# Editing a nanobody against a dTTP/UTP pyrophosphatase

The target is a dTTP/UTP pyrophosphatase from Nitrospirota.

Target sequence: MPDPHLILASSSPRRKELLTLLGLSFEIISPAINEEVLGQETPVNHVRRLALEKAKSVASHYPDSLVIGSDTVIELDGQILGKPADLEDAHHMLTGLRGRCHLVHTGLALIAKAKELRETYVETVKVWVKNFSNTDMQAYLKTQDSLGKAGAYSIQGEGAHLIEKIEGDYPSVVGLPLSKTAQLLEQAGIDFPMKAEKIYRTKPYANWKDFS

Starting nanobody, numbered sequentially along the chain: QVQLVESGGGSVQAGGSLRLSCAASGNTEAIMYMGWFRQAPGKEREGVAALFVPNRNTYYADSVKGRFTVSLDNAKNTVYLQMNSLKPEDTALYYCAAQRHVIGGPGLLPSEYSYWGQGTQVTVSA

Structure prediction before any mutation:
Amino acid sequence: MPDPHLILASSSPRRKELLTLLGLSFEIISPAINEEVLGQETPVNHVRRLALEKAKSVASHYPDSLVIGSDTVIELDGQILGKPADLEDAHHMLTGLRGRCHLVHTGLALIAKAKELRETYVETVKVWVKNFSNTDMQAYLKTQDSLGKAGAYSIQGEGAHLIEKIEGDYPSVVGLPLSKTAQLLEQAGIDFPMKAEKIYRTKPYANWKDFS
Amino acid sequence: QVQLVESGGGSVQAGGSLRLSCAASGNTEAIMYMGWFRQAPGKEREGVAALFVPNRNTYYADSVKGRFTVSLDNAKNTVYLQMNSLKPEDTALYYCAAQRHVIGGPGLLPSEYSYWGQGTQVTVSA
């Protein structure tokens, strides 16, 4: 049987890269949605809703396609940490994270309108940040790699050395719960050249083994 | 631990063809990229072609586009470089290379690869 047309409803280069590891052909369509936190929703409910809304916004135009949506947030003390406005804001965010555990929530949605398929999932990973020195902080800020990143860091960026360990799924911290994505796609009838188990065994990102 | 052995080099006249082979052994399931590089005497090693193993996407240096084709026989763990319409400037020692990690680009820079073969000579006479 022919594989259904697969769409990634995300402009994230990291999510594209992760999904490409499965060896699939897919189209990228950027969703246009409002990402504001609604009222009293929790960080988990926020990320679940955004993943679903991203997938829905694209699926409405492609009813015969399988559409993947995803969203990632960082939570500290019950609050979502966004992207820093400037280096001063990045400094403030990193000071709050230093020497503590925080949560990374990554939402996943799969929609196939013609099959009346709608799945959502949220993966939560605990991330422990080193009690890094002020010297380490300043060196990192000088790279300017903190800008454009929620919580002022990423696990694959210049800030990776600030992370002590994670408890959970490395691809989810990058931007996509890859094992769960593969599972849902298999349940929807997709056959892959590259199985998720092989990807997790071979760990094809240089620092993945450091967080395993 | 990946070992790479090239073969298929030789001498041909301009306009001719050669097919290079690179047999991979060891922990081959971990390979994400296979690449072909070349080094002419007195020049730096340069990227020729690369293949991203999961989806078989291919990338080529501008100097060889349309003339060279990289392909993978996964059952034999062997990557090939089909070289057509060869020119004297293609004369070089050709190396196979592999990388276990995702490369953030086309995979045409030598610094992006961790495993190297010993090379096979290609000589194209006018």
């Amino acid at each position: 049987m022919p594989d259904p047309h697969l769409i990634l409803a995300s402009s994230s280069p990291r999510r594209k890269e992760l999904l490409t590891l499965l060896g699939l052909s897919f189209e990228i369509i950027s969703p246009a949605i409002n990402e504001e936190v609604l009222g009293q929703e929790t960080p988990v409910n926020h990320v679940r809703r955004l993943a679903l809304e991203k997938a829905k916004s694209v699926a409405s135009h492609y009813p015969d396609s399988l559409v993947i949506g995803s969203d990632t947030v960082i939570e500290l003390d019950g609050q979502i940490l966004g992207k820093p406005a400037d280096l001063e804001d990045a400094h403030h965010m990193l000071t709050g994270l230093r020497g503590r555990c925080h949560l990374v929530h990554t939402g996943l949605a799969l929609i196939a309108k013609a099959k009346e398929l709608r799945e959502t999932y949220v993966e939560t990973v605990k991330v422990w940040v080193k009690n890094f020195s002020n010297t380490d902080m300043q060196a990192y800020l000088k790279t300017q790699d903190s800008l454009g990143k929620a919580g002022a860091y990423s696990i694959q960026g210049e800030g990776a050395h600030l992370i002590e360990k994670i408890e959970g799924d490395y691809p989810s911290v990058v931007g996509l719960p890859l094992s769960k994505t593969a599972q849902l796609l298999e349940q929807a009838g997709i056959d892959f050249p590259m199985k998720a188990e092989k990807i997790y065994r071979t760990k094809p990102y240089a620092n993945w083994k450091d967080f395993s | 631990q990946v070992q790479l052995v090239e073969s298929g080099g030789g001498s041909v006249q301009a306009g001719g063809s050669l097919r290079l082979s690179c047999a991979a052994s060891g922990n081959t399931e971990a390979i994400m990229y296979m690449g072909w590089f070349r080094q002419a005497p007195g020049k730096e090693r340069e990227g020729v072609a690369a293949l991203f193993v999961p989806n078989r996407n291919t990338y080529y240096a501008d100097s060889v586009k349309g003339r060279f084709t990289v392909s993978l026989d996964n059952a034999k763990n062997t990557v090939y470089l089909q070289m057509n319409s060869l020119k004297p400037e293609d004369t070089a020692l050709y190396y196979c290379a592999a990388q276990r990690h995702v490369i953030g680009g086309p995979g045409l820079l030598p610094s992006e690869y961790s495993y190297w073969g010993q090379g096979t000579q290609v000589t194209v006479s006018a």

All structures and outcomes here are computed predictions, and none comes from a binding measurement.

## CDR2 and CDR3 at the target surface

The first candidate makes the CDR2 edits F52Y and P54A. In the starting design, our initial reference, F52 rests against the target's T20, and P54 against its L21 and M194. The result is a predicted loss. Y52 adds a hydrogen bond to the T20 backbone, but A54 only grazes its neighbours. Losing proline's nonpolar contact may outweigh the new bond, though the edits cannot be separated.

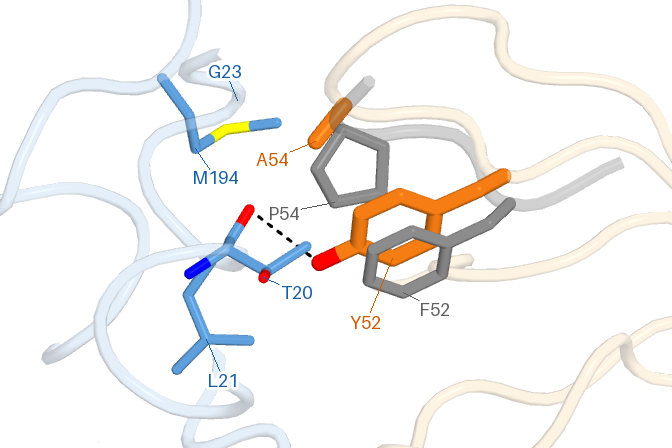
F52Y and P54A near T20, L21, G23 and M194, with old side chains in gray, new ones in orange and target residues in blue. In every panel, a dashed line is a polar contact in that particular model; the text goes by what most predictions agree on, which may be fewer bonds.

In CDR3, H101L comes paired with G105S. The binder's H101 lies along the target loop formed by P204, Y205 and A206, while G105 has no lasting contact. This brings a large predicted loss, with no reliable placement of the binder. Leucine may fit the loop less well than a flat ring, or serine may restrict a backbone that needs glycine's freedom.

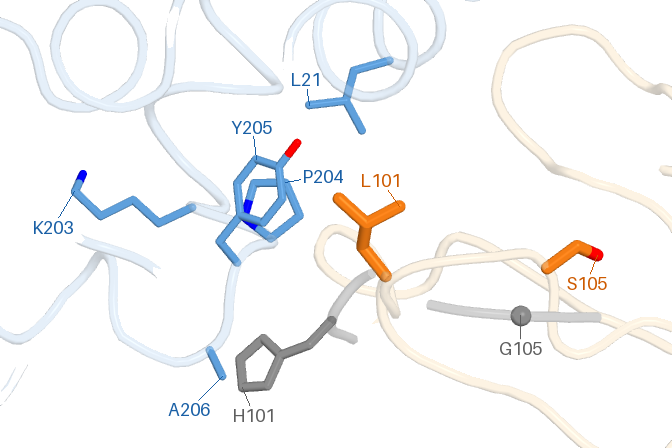
H101L and G105S, with target residues L21 and K203 to A206.

P54H, by itself, replaces the proline that touches the target's L21 and M194. The predicted loss is large, and the binder has no dependable pose. Histidine is bulkier and frees a backbone that proline constrains, which this version of the nanobody may accommodate poorly.

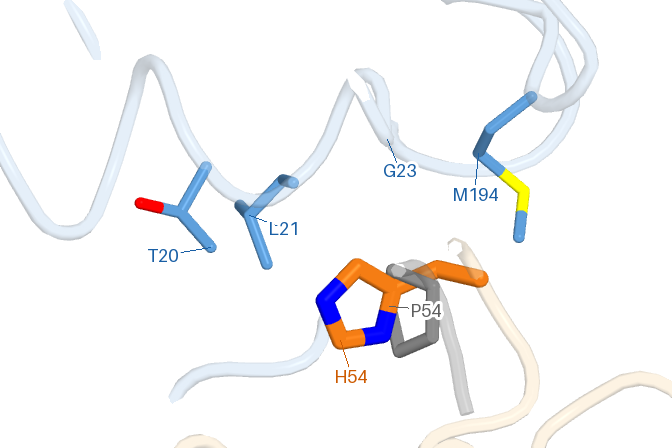
P54H beside the target's T20, L21, G23 and M194.

V102R changes a CDR3 valine that contacts the target's E17, P204 and Y205 and forms a backbone-to-backbone hydrogen bond with P204. A large predicted loss follows, leaving the binder's position uncertain. Arginine could in principle pair with E17, but its long, charged side chain probably cannot fit where compact valine sits.

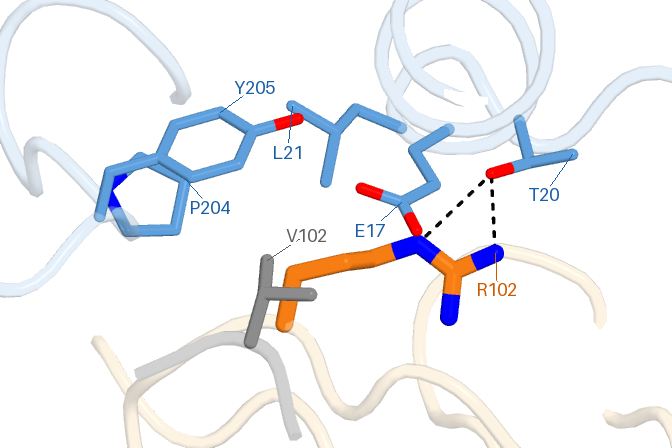
V102R among the target's E17, T20, L21, P204 and Y205.

## Position 101 and the surrounding loops

H101Y puts tyrosine in place of the histidine lying along the target's P204, Y205 and A206. It gives a predicted gain and becomes the reference. Y101 touches the same residues, so the improvement does not come from new partners. Its larger aromatic ring probably covers the loop better, and rings often stack well against proline.

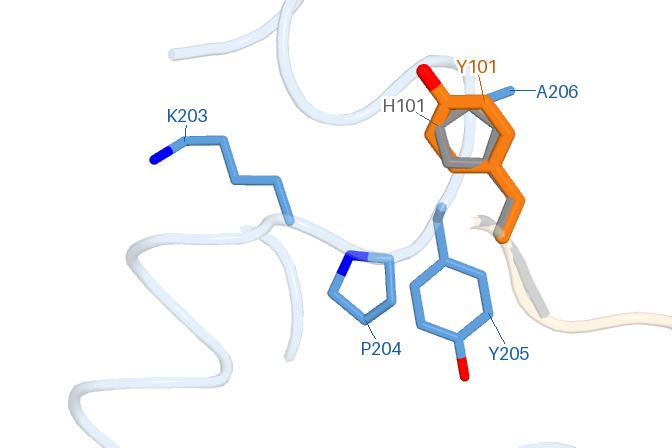
H101Y against the target's K203, P204, Y205 and A206.

The next candidate combines F52A, at the contact with the target's T20, and Y101D, at the P204 loop. It suffers a large predicted loss, and no trustworthy complex emerges. Both edits remove an aromatic ring, and aspartate also puts charge against a mostly nonpolar surface. Either could be responsible.

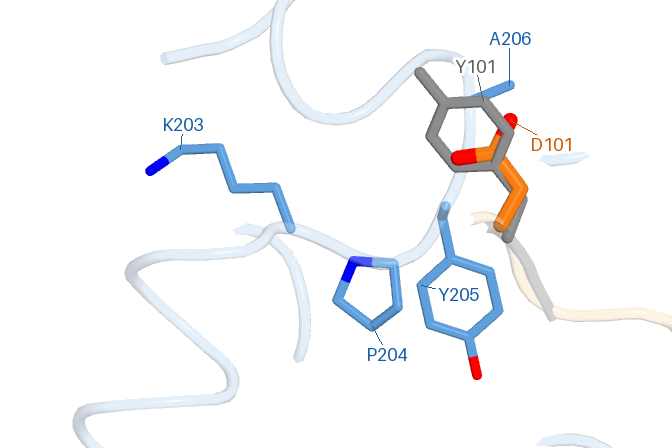
Y101D laid onto the reference's pose, beside the target's K203 to A206.

E29D shortens a CDR1 glutamate that forms a salt bridge with the target's R201 and touches T202. Alongside it, Y101F removes the hydroxyl from the ring on the P204 loop. Together they produce a large predicted loss, with the docking left unresolved. Aspartate may fall short of R201, or the hydroxyl may matter; even chemically similar residues are not always interchangeable.

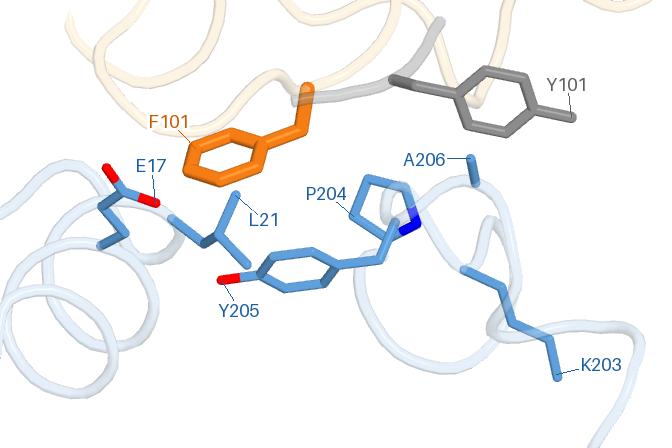
Y101F with the target's E17, L21 and K203 to A206.

A30H and N55Q enlarge the binder residues that touch the target's T202 and G23, respectively. The outcome is a large predicted loss without a credible pose. Crowding at either site is plausible, particularly at G23, where the lack of a side chain lets a partner sit close to the backbone.

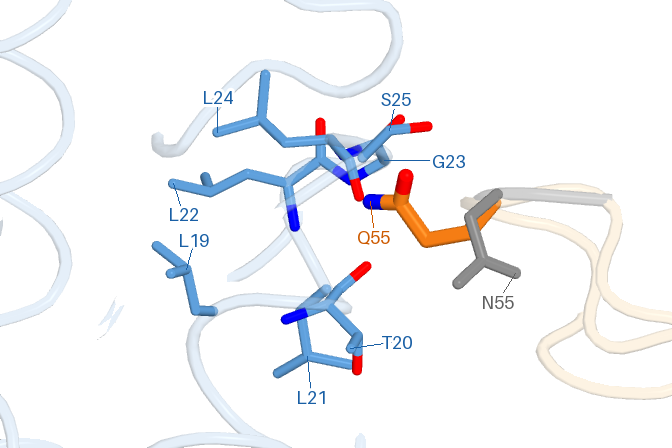
N55Q laid onto the reference's pose, beside target residues L19 to S25.

R100Q and L109R both alter CDR3, where R100 only brushes the target's T202 and P204, and L109 makes no consistent contact. The pair earns a predicted gain and is carried forward as the reference. Q100 just grazes P204 and R109 still has no regular partner, so the contacts do not explain the result. Removing a positive charge near the target's K209 might help, as might a change in CDR3's shape, but neither edit is tested alone.

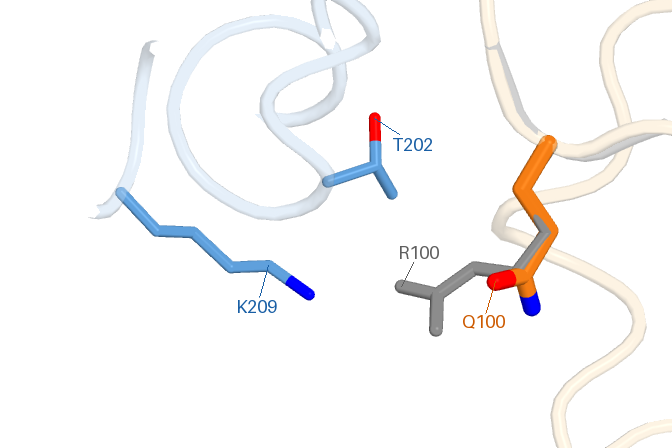
R100Q near the target's T202 and K209.

E29W replaces the salt bridge partner of the target's R201, while Y101L replaces the ring along P204, Y205 and A206. This candidate shows a large predicted loss and cannot be placed with confidence. Tryptophan cannot supply the negative charge and leucine lacks a flat face, so either contact may be at fault.

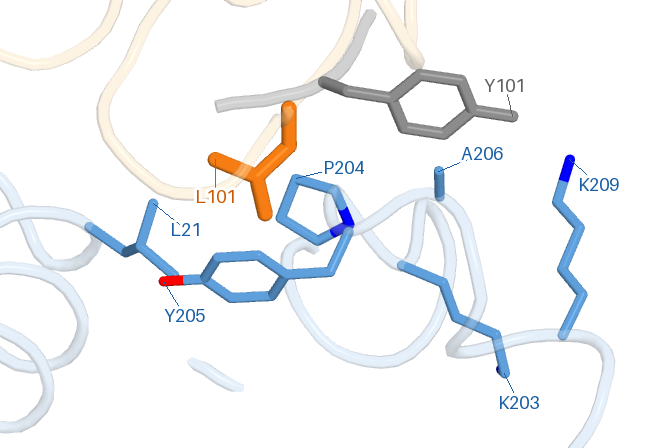
Y101L laid onto the reference's pose, with the target's L21, K203 to A206 and K209.

## The target's E17 to G23 stretch

N55K acts alone on the CDR2 asparagine resting against the target's G23. Here the predicted loss is large, with no settled binding position. Both glutamine and lysine are longer than asparagine, which suggests limited room, although only lysine is tried in isolation and its charge could also matter.

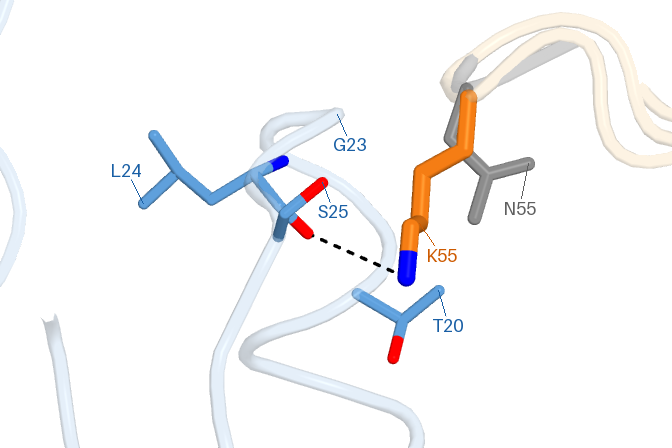
N55K beside the target's T20, G23, L24 and S25.

P54H returns, now with G104K. In the reference, P54 touches the target's L21 and M194, and G104 in CDR3 only skims E17. The combination yields a predicted gain and takes over as the reference. H54 keeps proline's contacts and adds a hydrogen bond to the L21 backbone, K104 forms a salt bridge with E17, and the binder's M32 now reaches L21.

Since P54H alone gave a large predicted loss earlier, its effect appears to depend on context. The salt bridge may steady a pose that accommodates histidine, but H101Y, R100Q and L109R have also arrived in the meantime, so G104K cannot take sole credit.

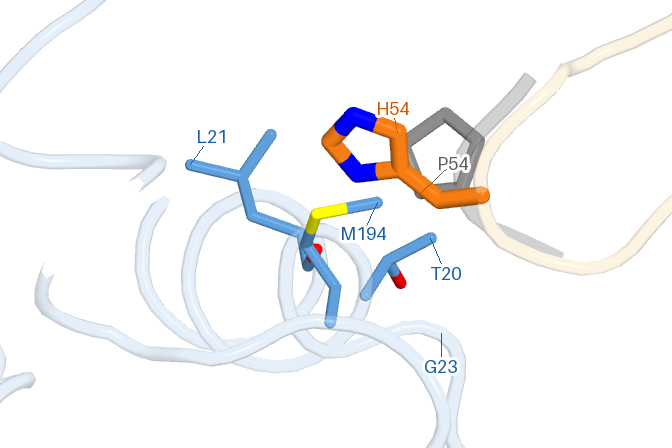
P54H with the target's T20, L21, G23 and M194.

## The target's P204 loop and K209

F52N and Y101K come next. F52 still rests against the target's T20, and in the current reference Y101 hydrogen bonds to the target's K209 as well as covering the P204 loop. A large predicted loss results, and the complex is poorly defined. Both rings are gone, and the new lysine may be repelled by K209.

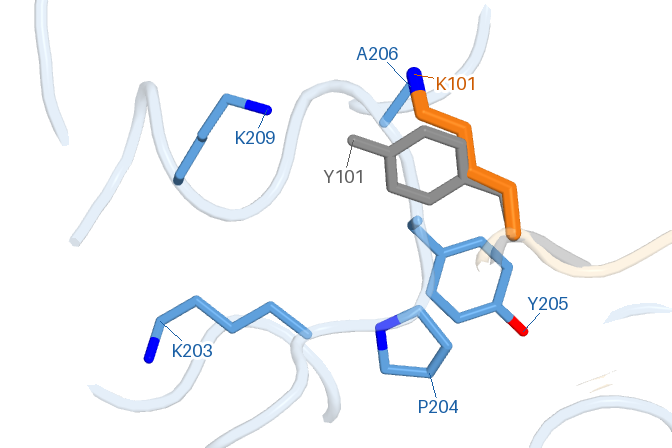
Y101K laid onto the reference's pose, with the target's K203 to A206 and K209.

Y101N shrinks the residue that spans the target's P204 loop and K209, and K104P replaces the lysine paired with E17. For this pair the predicted loss is large, and no convincing pose is found. Asparagine offers little surface to the loop, while proline gives up the salt bridge and may distort CDR3.

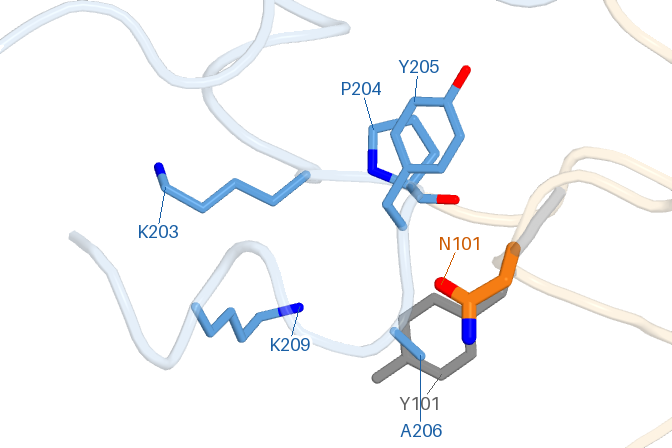
Y101N near the target's K203 to A206 and K209.

F52L swaps the ring at the target's T20 for a branched side chain, and Y101R replaces the tyrosine at the P204 loop and K209. They bring a large predicted loss, with the binder's placement in doubt. Leucine stays nonpolar but changes shape, and arginine brings positive charge toward K209; either may disrupt the fit.

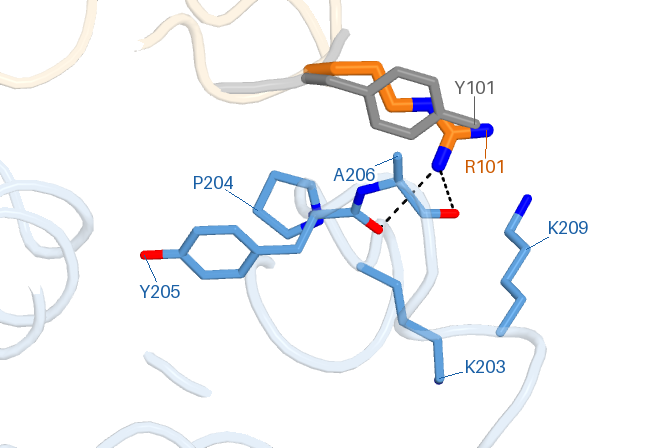
Y101R near the target's K203 to A206 and K209.

## What the target wants

The best design overall carries P54H, R100Q, H101Y, G104K and L109R. It is a large predicted gain over the start, and its interface is modelled with confidence.

Final sequence: QVQLVESGGGSVQAGGSLRLSCAASGNTEAIMYMGWFRQAPGKEREGVAALFVHNRNTYYADSVKGRFTVSLDNAKNTVYLQMNSLKPEDTALYYCAAQQYVIKGPGLRPSEYSYWGQGTQVTVSA

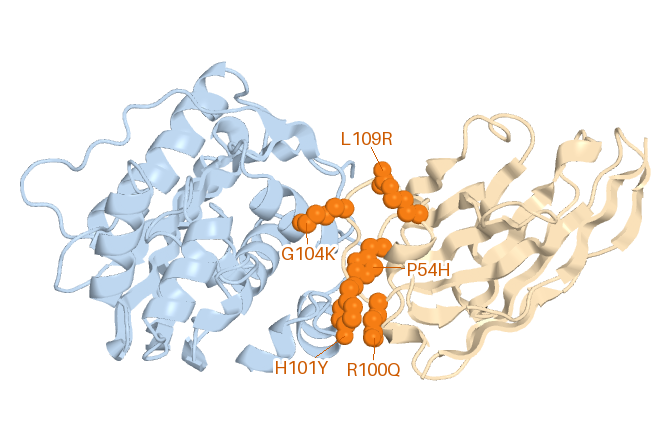
The final complex, with the target in pale blue, the binder in pale orange and side chains that differ from the start as orange spheres.

The predictions favor a CDR3 that fits closely against the target's P204 loop. That means tyrosine at binder position 101, the only gain traced to a single edit, and compact valine at 102, whose backbone bonds to P204. Every replacement of Y101 gives a predicted loss, though always alongside another edit.

Around this core, the favored design matches the target's helical charges, with the binder's K104 at E17 and its E29 at R201. It keeps the binder's small A30 against T202, M32 against L21 and P204, and aromatic F52 against T20. A short asparagine at 55 suits the target's G23, while histidine at 54 suits L21 and M194 only when accompanied by the CDR3 edits. Q100 and R109 are retained without a clear role at the interface.

The predictions argue most directly against long, positive side chains at binder positions 55 and 102. With less certainty, they also discourage shortening or neutralizing E29 and removing the rings at 52 and 101.